The target is a dehydrogenase from Bacilli, possibly a single domain of it.

Target sequence: MNKWKKEEILFDTMYEADIWADSIVNEMHGGNYDSYSTPDYKIACSLAFRLASIKHCRVYTEHEEDRYKVYAVFDTSNL

Starting nanobody, numbered sequentially along the chain: QVQLVESGGGLVQAGGSLRLSCAASGFTSNVYFIHWYRQAPGKEREWVAAIRLKNDKAHYADSVKGRFTISRDNAKNTVYLQMNSLKPEDTAVYYCNVPLRDSSGTIDHYWGQGTQVTVSA

The two are predicted to dock like this:
Amino acid sequence: MNKWKKEEILFDTMYEADIWADSIVNEMHGGNYDSYSTPDYKIACSLAFRLASIKHCRVYTEHEEDRYKVYAVFDTSNL
Amino acid sequence: QVQLVESGGGLVQAGGSLRLSCAASGFTSNVYFIHWYRQAPGKEREWVAAIRLKNDKAHYADSVKGRFTISRDNAKNTVYLQMNSLKPEDTAVYYCNVPLRDSSGTIDHYWGQGTQVTVSA
């Protein structure tokens, strides 16, 4: 079953968004959910970049109307 | 030096209430968020709530919305988690957490030692 988090926060700066994005990476990598929906491009960009930096992580993004969805697939077969 | 100390955990019956505290010290003006997480035995650490310090706006995981309230005492650098209508599923060690971005762009997470909450059926 896919798990996802719907975010509503609008961040003032990339700096603030980047801090929040790191927490989201930890939760997604820890298996709490595998996708994240946000109205704010700042966190979508920061999150996608941080996820793509993780070994064995494939990152997918969608932009639909007013929202960005960032989805991650972690290859746990080698862990 | 940065320190976080949680307190207020305990044993309570289902339907009961507890108030957790997180005393924060040693932080500069670069704190943007304070979070509560929890971890039950054998499970992943789970995000519970956050307070955004610029406006004290609270954010919650769906599993606790309407039952938990995060708030802050700006005079004491203390963040609270009021937990009402507690369920056995809320049993966990609760941690407060502060993410800080250093000058190199690395995000360092500061954690307290945790406080145990046990909700009996």

All structures and binding effects described here were predicted by computation, and none was measured.

Trial 1 made H35I and I107N in the starting nanobody, the initial template. His35 in CDR1 had rested against the target's Trp20, and Ile107 in CDR3 against its Ile19 and Asp22, all helical residues. The result was a large predicted loss. No reliable pose emerged, so the new contacts were unknown. Removing a ring from beside the tryptophan and putting a polar amide against Ile19 could each have been costly.

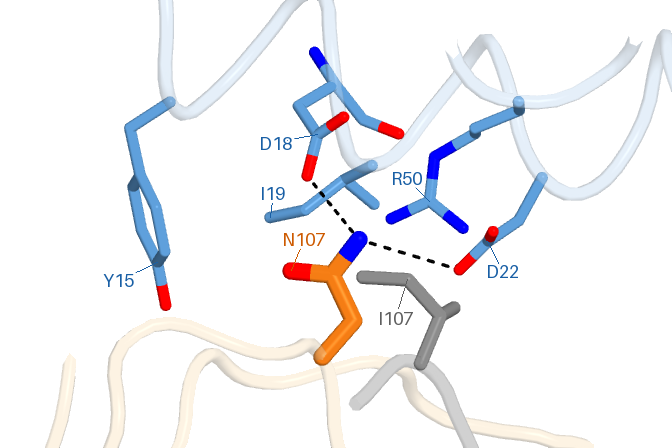
I107N near target Tyr15, Asp18, Ile19, Asp22 and Arg50, with the old side chain gray, the new one orange and target residues blue. Dashes in these pictures mark polar contacts in a single prediction; the text goes by what most predictions agree on, which may be fewer bonds.

Trial 2 changed neighbouring CDR1 aromatics with Y32H and F33L. Tyr32 had lain against the target's Tyr15, Glu16 and Ile19, while Phe33 touched its Phe11, Glu16, Ile19 and Trp20. The design ranked far worse and could not be placed with confidence. Both replacements were smaller, and leucine may have been a poor substitute for a flat ring in such aromatic surroundings.

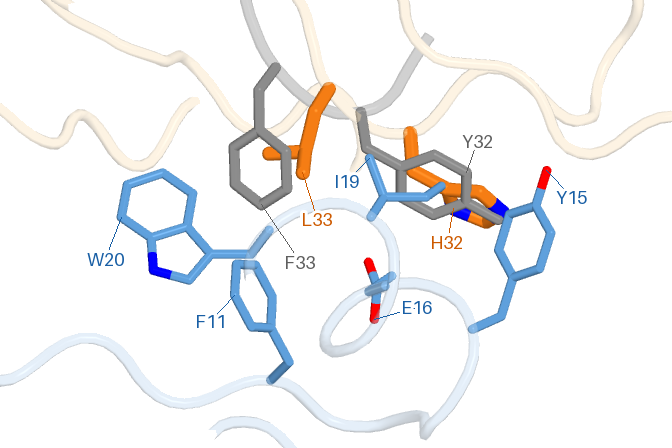
F33L and Y32H with target Phe11, Tyr15, Glu16, Ile19 and Trp20.

Trial 3 combined L53I in CDR2 with D108N in CDR3, where neither original residue had a steady contact with the target. The modelled interface improved, and this design became the template. The new residues also stayed clear of the target, although the binder's framework Trp47 gained packing against the target's Trp20. Losing a negative charge might have helped near this acidic surface, but the contacts did not show which mutation mattered.

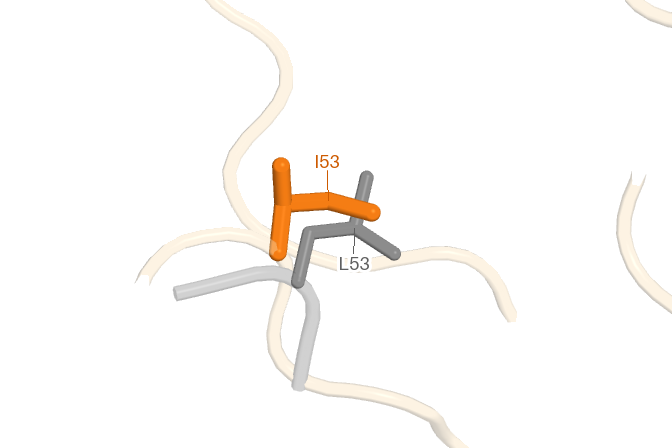
L53I, with no target residue close enough to be drawn.

Trial 4 tested F33N and I107W. Phe33 had sat among the target's Phe11, Glu16, Ile19 and Trp20, and Ile107 against its Ile19 and Asp22. This variant was expected to be a much weaker binder, and its pose was uncertain. Asparagine probably left the hydrophobic patch poorly covered, while tryptophan may have been too bulky for the isoleucine's place.

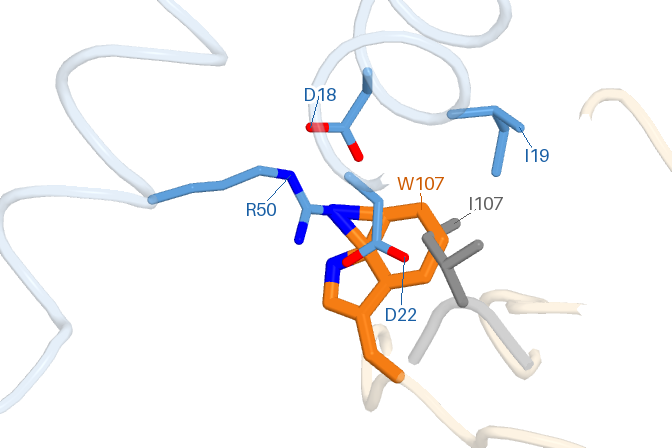
I107W beside target Asp18, Ile19, Asp22 and Arg50.

Trial 5 paired F33Y, which added a hydroxyl to the ring beside the target's Phe11 and Trp20, with R101L in CDR3. Arg101 had packed against the target's Tyr15 and formed a salt bridge with its Asp18, though close to the like charge of its Arg50. The modelled interface deteriorated sharply, leaving no dependable pose. A hydroxyl with no room or a leucine beside charged residues could have been responsible.

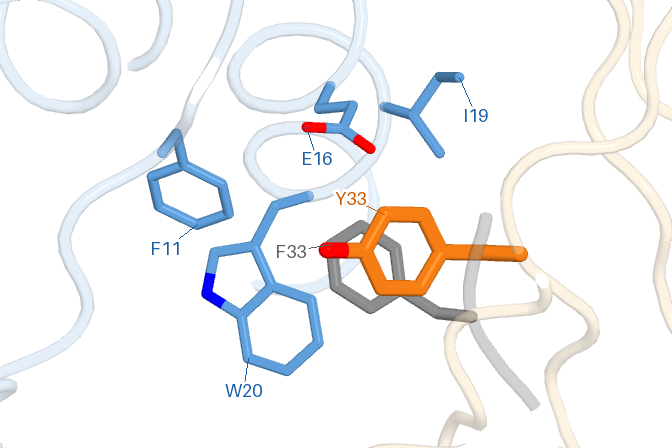
F33Y among target Phe11, Glu16, Ile19 and Trp20.

Trial 6 introduced H35W and P99I. His35 had touched the target's Trp20, and Pro99 in CDR3 its Ile19. A large loss was predicted, with no trustworthy arrangement of the complex. Both mutations added bulk against the helix and may have crowded it, and replacing proline could also have loosened CDR3.

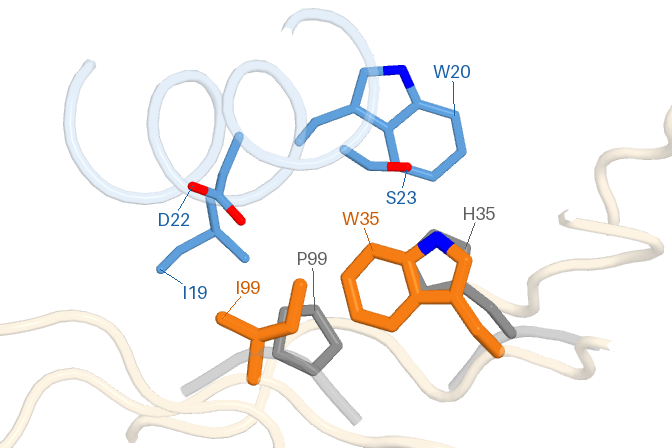
H35W and P99I facing target Ile19, Trp20, Asp22 and Ser23.

Trial 7 made N30S in CDR1 and N55D in CDR2, replacing asparagines that had no lasting contact with the target. The design ranked better and became the template, retaining L53I and D108N. Neither Ser30 nor Asp55 made a steady contact, so the interface offered no direct explanation. An effect on the shape of the loops was possible.

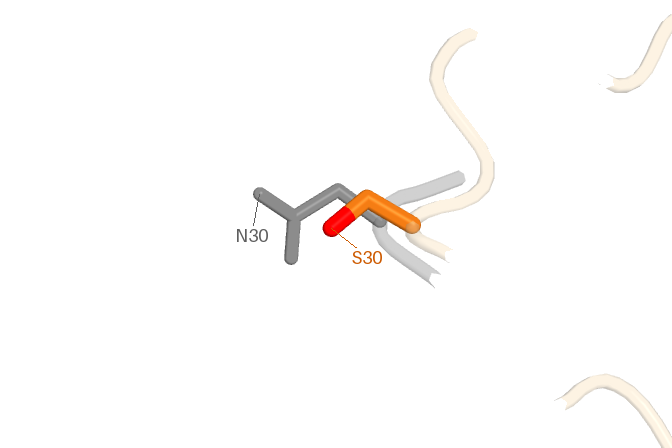
N30S, with no target residue near enough to appear.

Trial 8 combined F33L with R101K. Phe33 had covered the target patch around Phe11 and Trp20. In this template Arg101 hydrogen-bonded to Tyr15 of the target, including its backbone, as well as packing against it and pairing with Asp18. The variant ranked far worse and had no reliable pose. Lysine preserved the charge, though not arginine's flat group of hydrogen-bond donors. Since F33L had also appeared in trial 2, the missing ring was a plausible cause.

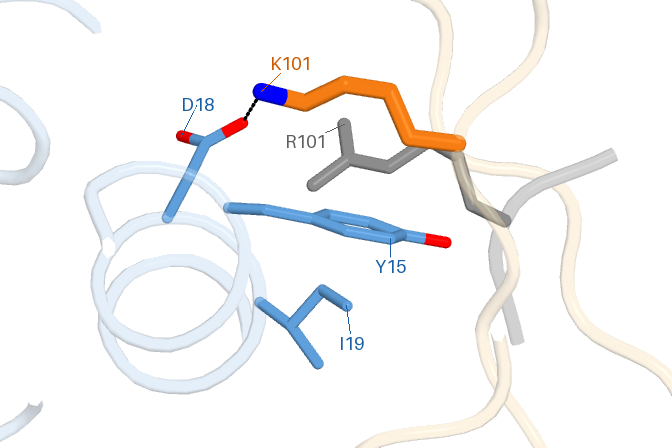
R101K next to target Tyr15, Asp18 and Ile19.

Trial 9 tried Y32E and I107V. Tyr32 had packed along the target's Tyr15, Glu16 and Ile19, and Ile107 had met its Ile19 and Asp22. Much weaker binding was expected, and the pose was unresolved. Glutamate would have brought a negative charge close to the target's Glu16, while the shorter valine may have covered Ile19 less well.

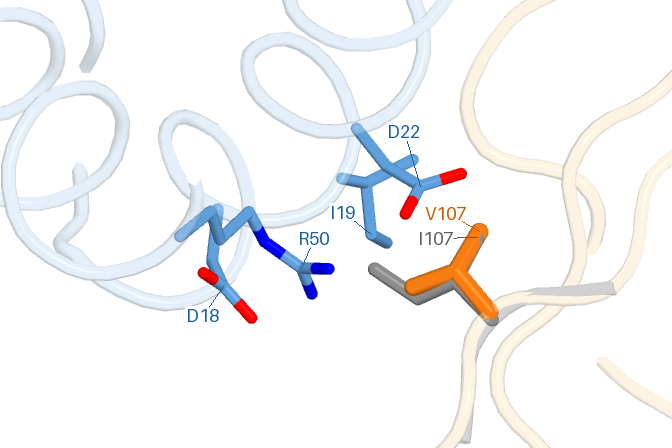
I107V with target Asp18, Ile19, Asp22 and Arg50.

Trial 10 brought together R101L and N108D, the latter reversing a mutation from trial 3. Arg101 had engaged the target's Tyr15 and Asp18, whereas Asn108 had no steady partner. The outcome was a large predicted loss without a credible pose. Removing a positive charge and adding a negative one may have made CDR3 a poorer match for the acidic helix.

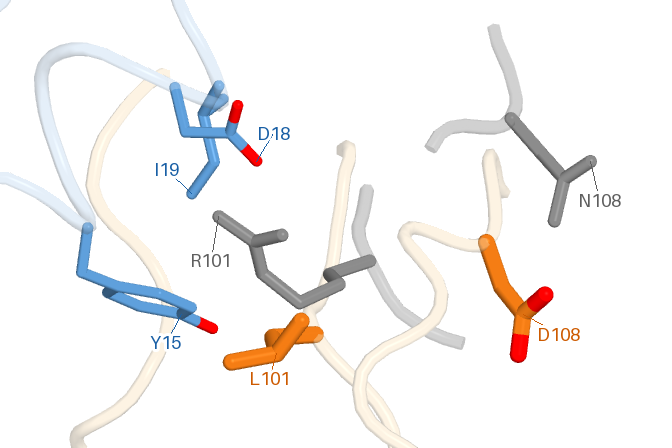
R101L and N108D, with target Tyr15, Asp18 and Ile19.

Trial 11 made Y32F and R52Y. Tyr32 had touched the target's Tyr15, Glu16 and Ile19, and Arg52 in CDR2 had formed a salt bridge with that same Glu16. The modelled interface deteriorated greatly. Phe32 kept the tyrosine's packing partners, while Tyr52 lay against the target's Phe11 and Glu16 and hydrogen-bonded to the glutamate. The lost salt bridge was the likelier cause, suggesting that a neutral hydrogen bond did not replace the charge.

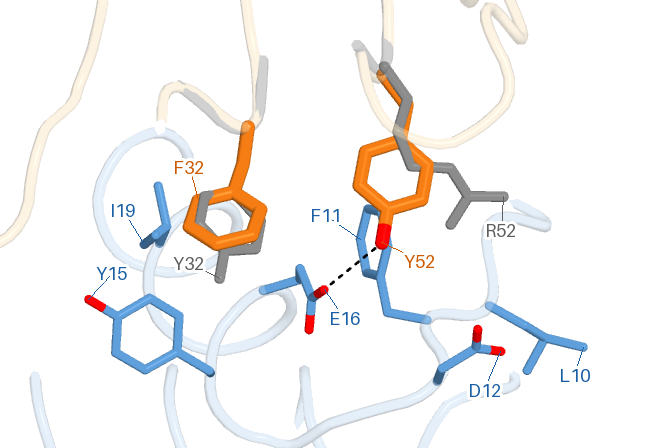
Y32F and R52Y with target Leu10, Phe11, Asp12, Tyr15, Glu16 and Ile19.

Trial 12 changed CDR2 with R52I and K54L. Arg52 had paired with the target's Glu16, and Lys54 with Asp12 in the loop before the helix. The design ranked far worse, and no binding mode could be assigned with confidence. Hydrophobic side chains could form neither salt bridge and probably left those carboxylates without partners.

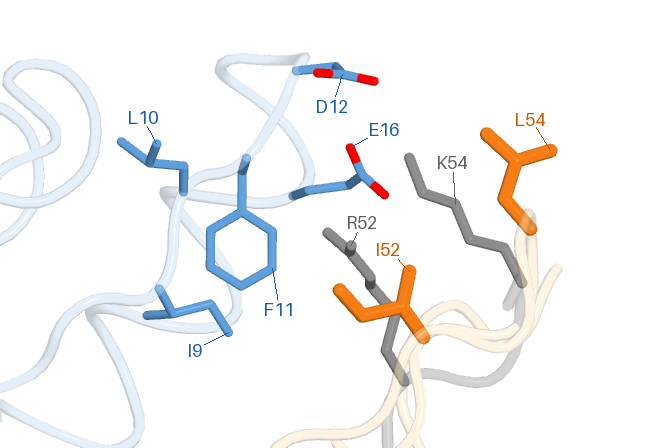
R52I and K54L near target Ile9, Leu10, Phe11, Asp12 and Glu16.

Trial 13 tested A50V in CDR2 with P99G. The binder's Ala50 had touched the target's Trp20, and Pro99 its Ile19. The prediction was a large loss. Val50 still packed against Trp20, but Gly99 only grazed Ile19. Glycine probably gave up both hydrophobic contact and loop rigidity, although the larger valine may also have fitted less comfortably.

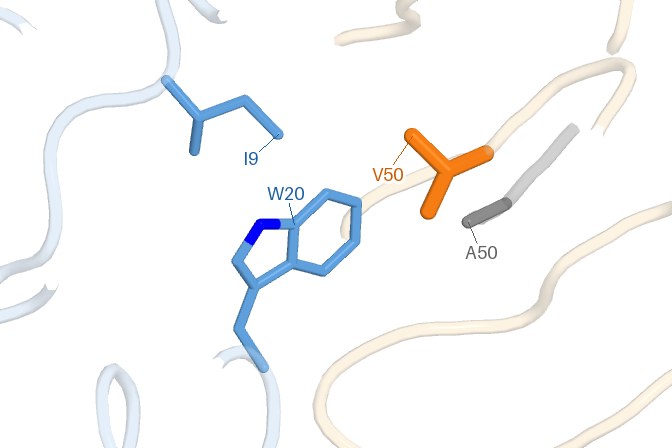
A50V beside target Ile9 and Trp20.

Trial 14 introduced R101M and T106P, both in CDR3. Arg101 had made hydrogen bonds and packing with the target's Tyr15 and a salt bridge with its Asp18, while Thr106 had no stable contact. This design was expected to be a weaker binder. Met101 kept only the packing on Tyr15, and Pro106 gained no partner. Either the lost polar contacts or proline's constraint on the backbone could have contributed.

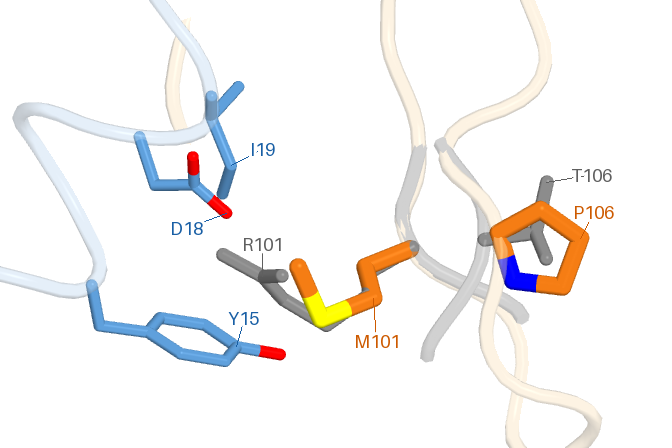
R101M and T106P, with target Tyr15, Asp18 and Ile19.

Trial 15 paired F33E with R101Y. Phe33 had nestled against the target's Phe11, Glu16, Ile19 and Trp20, and Arg101 against its Tyr15 and Asp18. The variant ranked far worse, with no convincing pose. Glutamate seemed particularly ill-suited to a hydrophobic patch bordered by another glutamate, but its effect could not be separated from the tyrosine's.

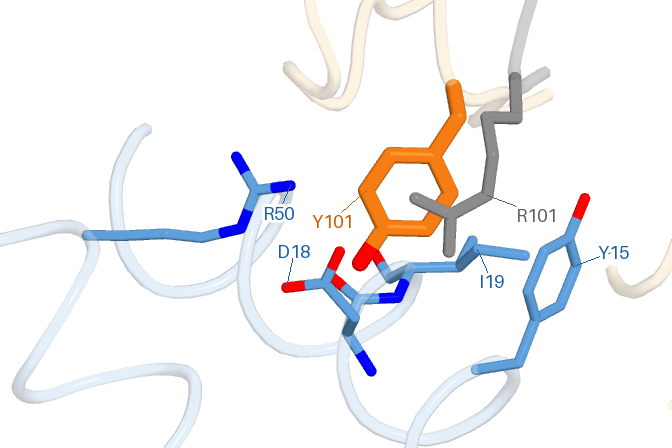
R101Y laid onto the earlier design's pose, with target Tyr15, Asp18, Ile19 and Arg50.

Trial 16 made A50G and H59D in CDR2, where Ala50 had contacted the target's Trp20 and His59 its Ile9. The modelled interface deteriorated substantially. Gly50 no longer held a contact, and Asp59 sat near the like charge of Glu7 on a target strand. The binder's Lys57 picked up packing on Ile9, but its framework Tyr37 lost both its hydrogen bond and its packing with the target's Glu27. Repulsion and the missing methyl group may together have shifted the binder.

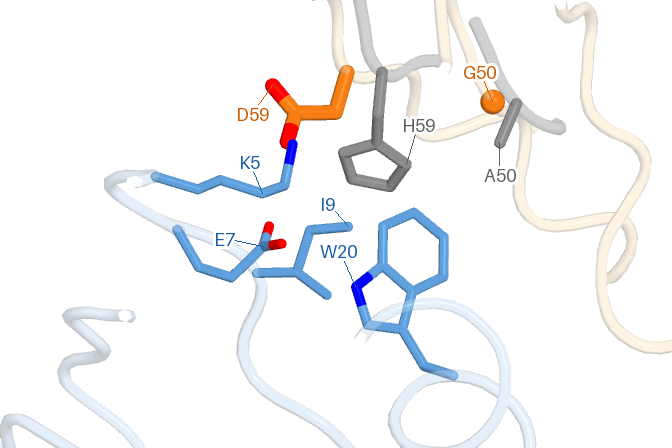
H59D and A50G with target Lys5, Glu7, Ile9 and Trp20.

Trial 17 combined Y32I and R101N. Tyr32 had spanned the target's Tyr15, Glu16 and Ile19, and Arg101 had bonded to its Tyr15 and Asp18 while lying near its Arg50. The design ranked about the same, and the template was kept. Ile32 and Asn101 each packed against Tyr15 alone. Relief of the repulsion from the target's Arg50 may have offset some of the lost contacts, though that relief had not been enough with methionine. Neither the ring at 32 nor the charge at 101 therefore appeared indispensable.

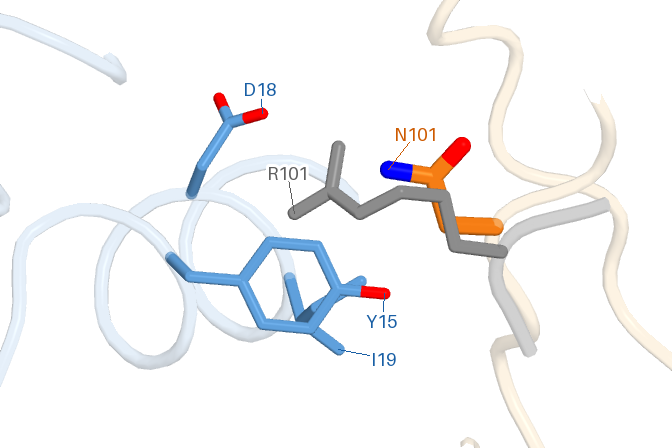
R101N beside target Tyr15, Asp18 and Ile19.

Trial 18 tried F33L with P99T. Both original residues had touched the target's Ile19, and Phe33 also its Phe11, Glu16 and Trp20. A large predicted loss followed, and the pose could not be trusted. This matched the other variants carrying Leu33, although a more polar, less constrained threonine at 99 could have added to the loss.

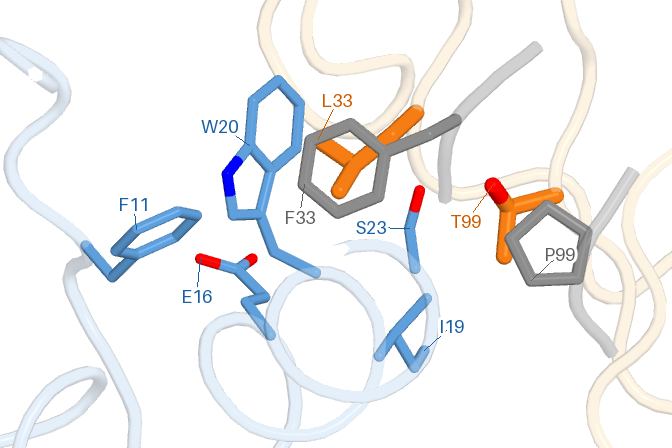
F33L and P99T with target Phe11, Glu16, Ile19, Trp20 and Ser23.

Trial 19 made K54Q and I107T. Lys54 had formed a salt bridge with the target's Asp12, and Ile107 had leaned on its Ile19 and Asp22. The design was expected to be a far weaker binder and lacked a reliable pose. Glutamine removed the charge and threonine reduced the hydrophobic surface, either of which might have explained the result.

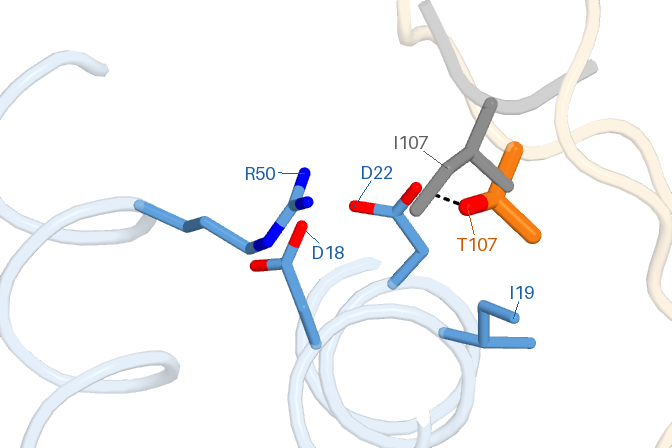
I107T near target Asp18, Ile19, Asp22 and Arg50.

The best design overall came from trial 7 and carried N30S, L53I, N55D and D108N. It ranked far better than the start and had a confidently predicted interface, although none of its mutated residues steadily touched the target.

Final sequence: QVQLVESGGGLVQAGGSLRLSCAASGFTSSVYFIHWYRQAPGKEREWVAAIRIKDDKAHYADSVKGRFTISRDNAKNTVYLQMNSLKPEDTAVYYCNVPLRDSSGTINHYWGQGTQVTVSA

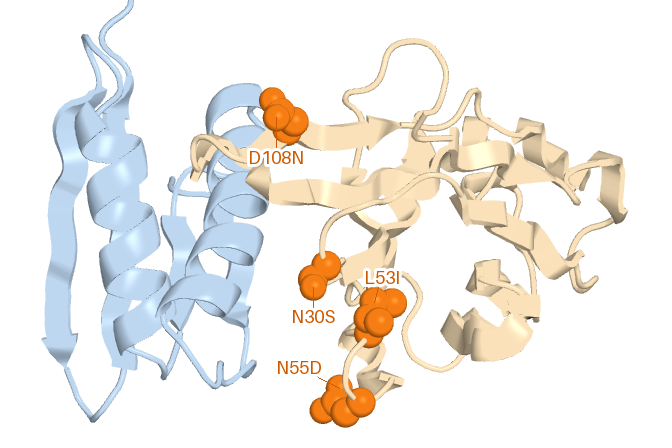
The whole final complex, with the target pale blue, the binder pale orange and side chains that differ from the start as orange spheres.

Because mutations came in pairs, the preference at any single position remained an inference. The predictions favored a close hydrophobic fit around the target's Phe11, Ile19 and Trp20, provided by phenylalanine at binder position 33, histidine at 35, a small alanine at 50, proline at 99 and isoleucine at 107. Every variant that altered one of these ranked far worse, whether the replacement was larger, smaller or more polar.

Around that core, the predictions favored positive side chains at binder positions 52 and 54, facing the target's Glu16 and Asp12, and histidine at 59 against its Ile9. The binder's Tyr37 hydrogen-bonded to the target's Glu27, and His109 to its Asp22 and Asn26, while framework Glu44, Arg45 and Trp47 reached its Gly31, Asn32, Lys5 and Trp20. These binder residues were never varied. Tyr32 and Arg101 covered the target's Tyr15 but could be exchanged together for isoleucine and asparagine with little predicted change.

The predictions argued against placing acidic residues at binder positions 32, 33 or 59, near the target's glutamates, against removing the CDR2 salt bridges, and against reshaping the core. The only predicted gains came from modest mutations at loop positions outside the direct contacts.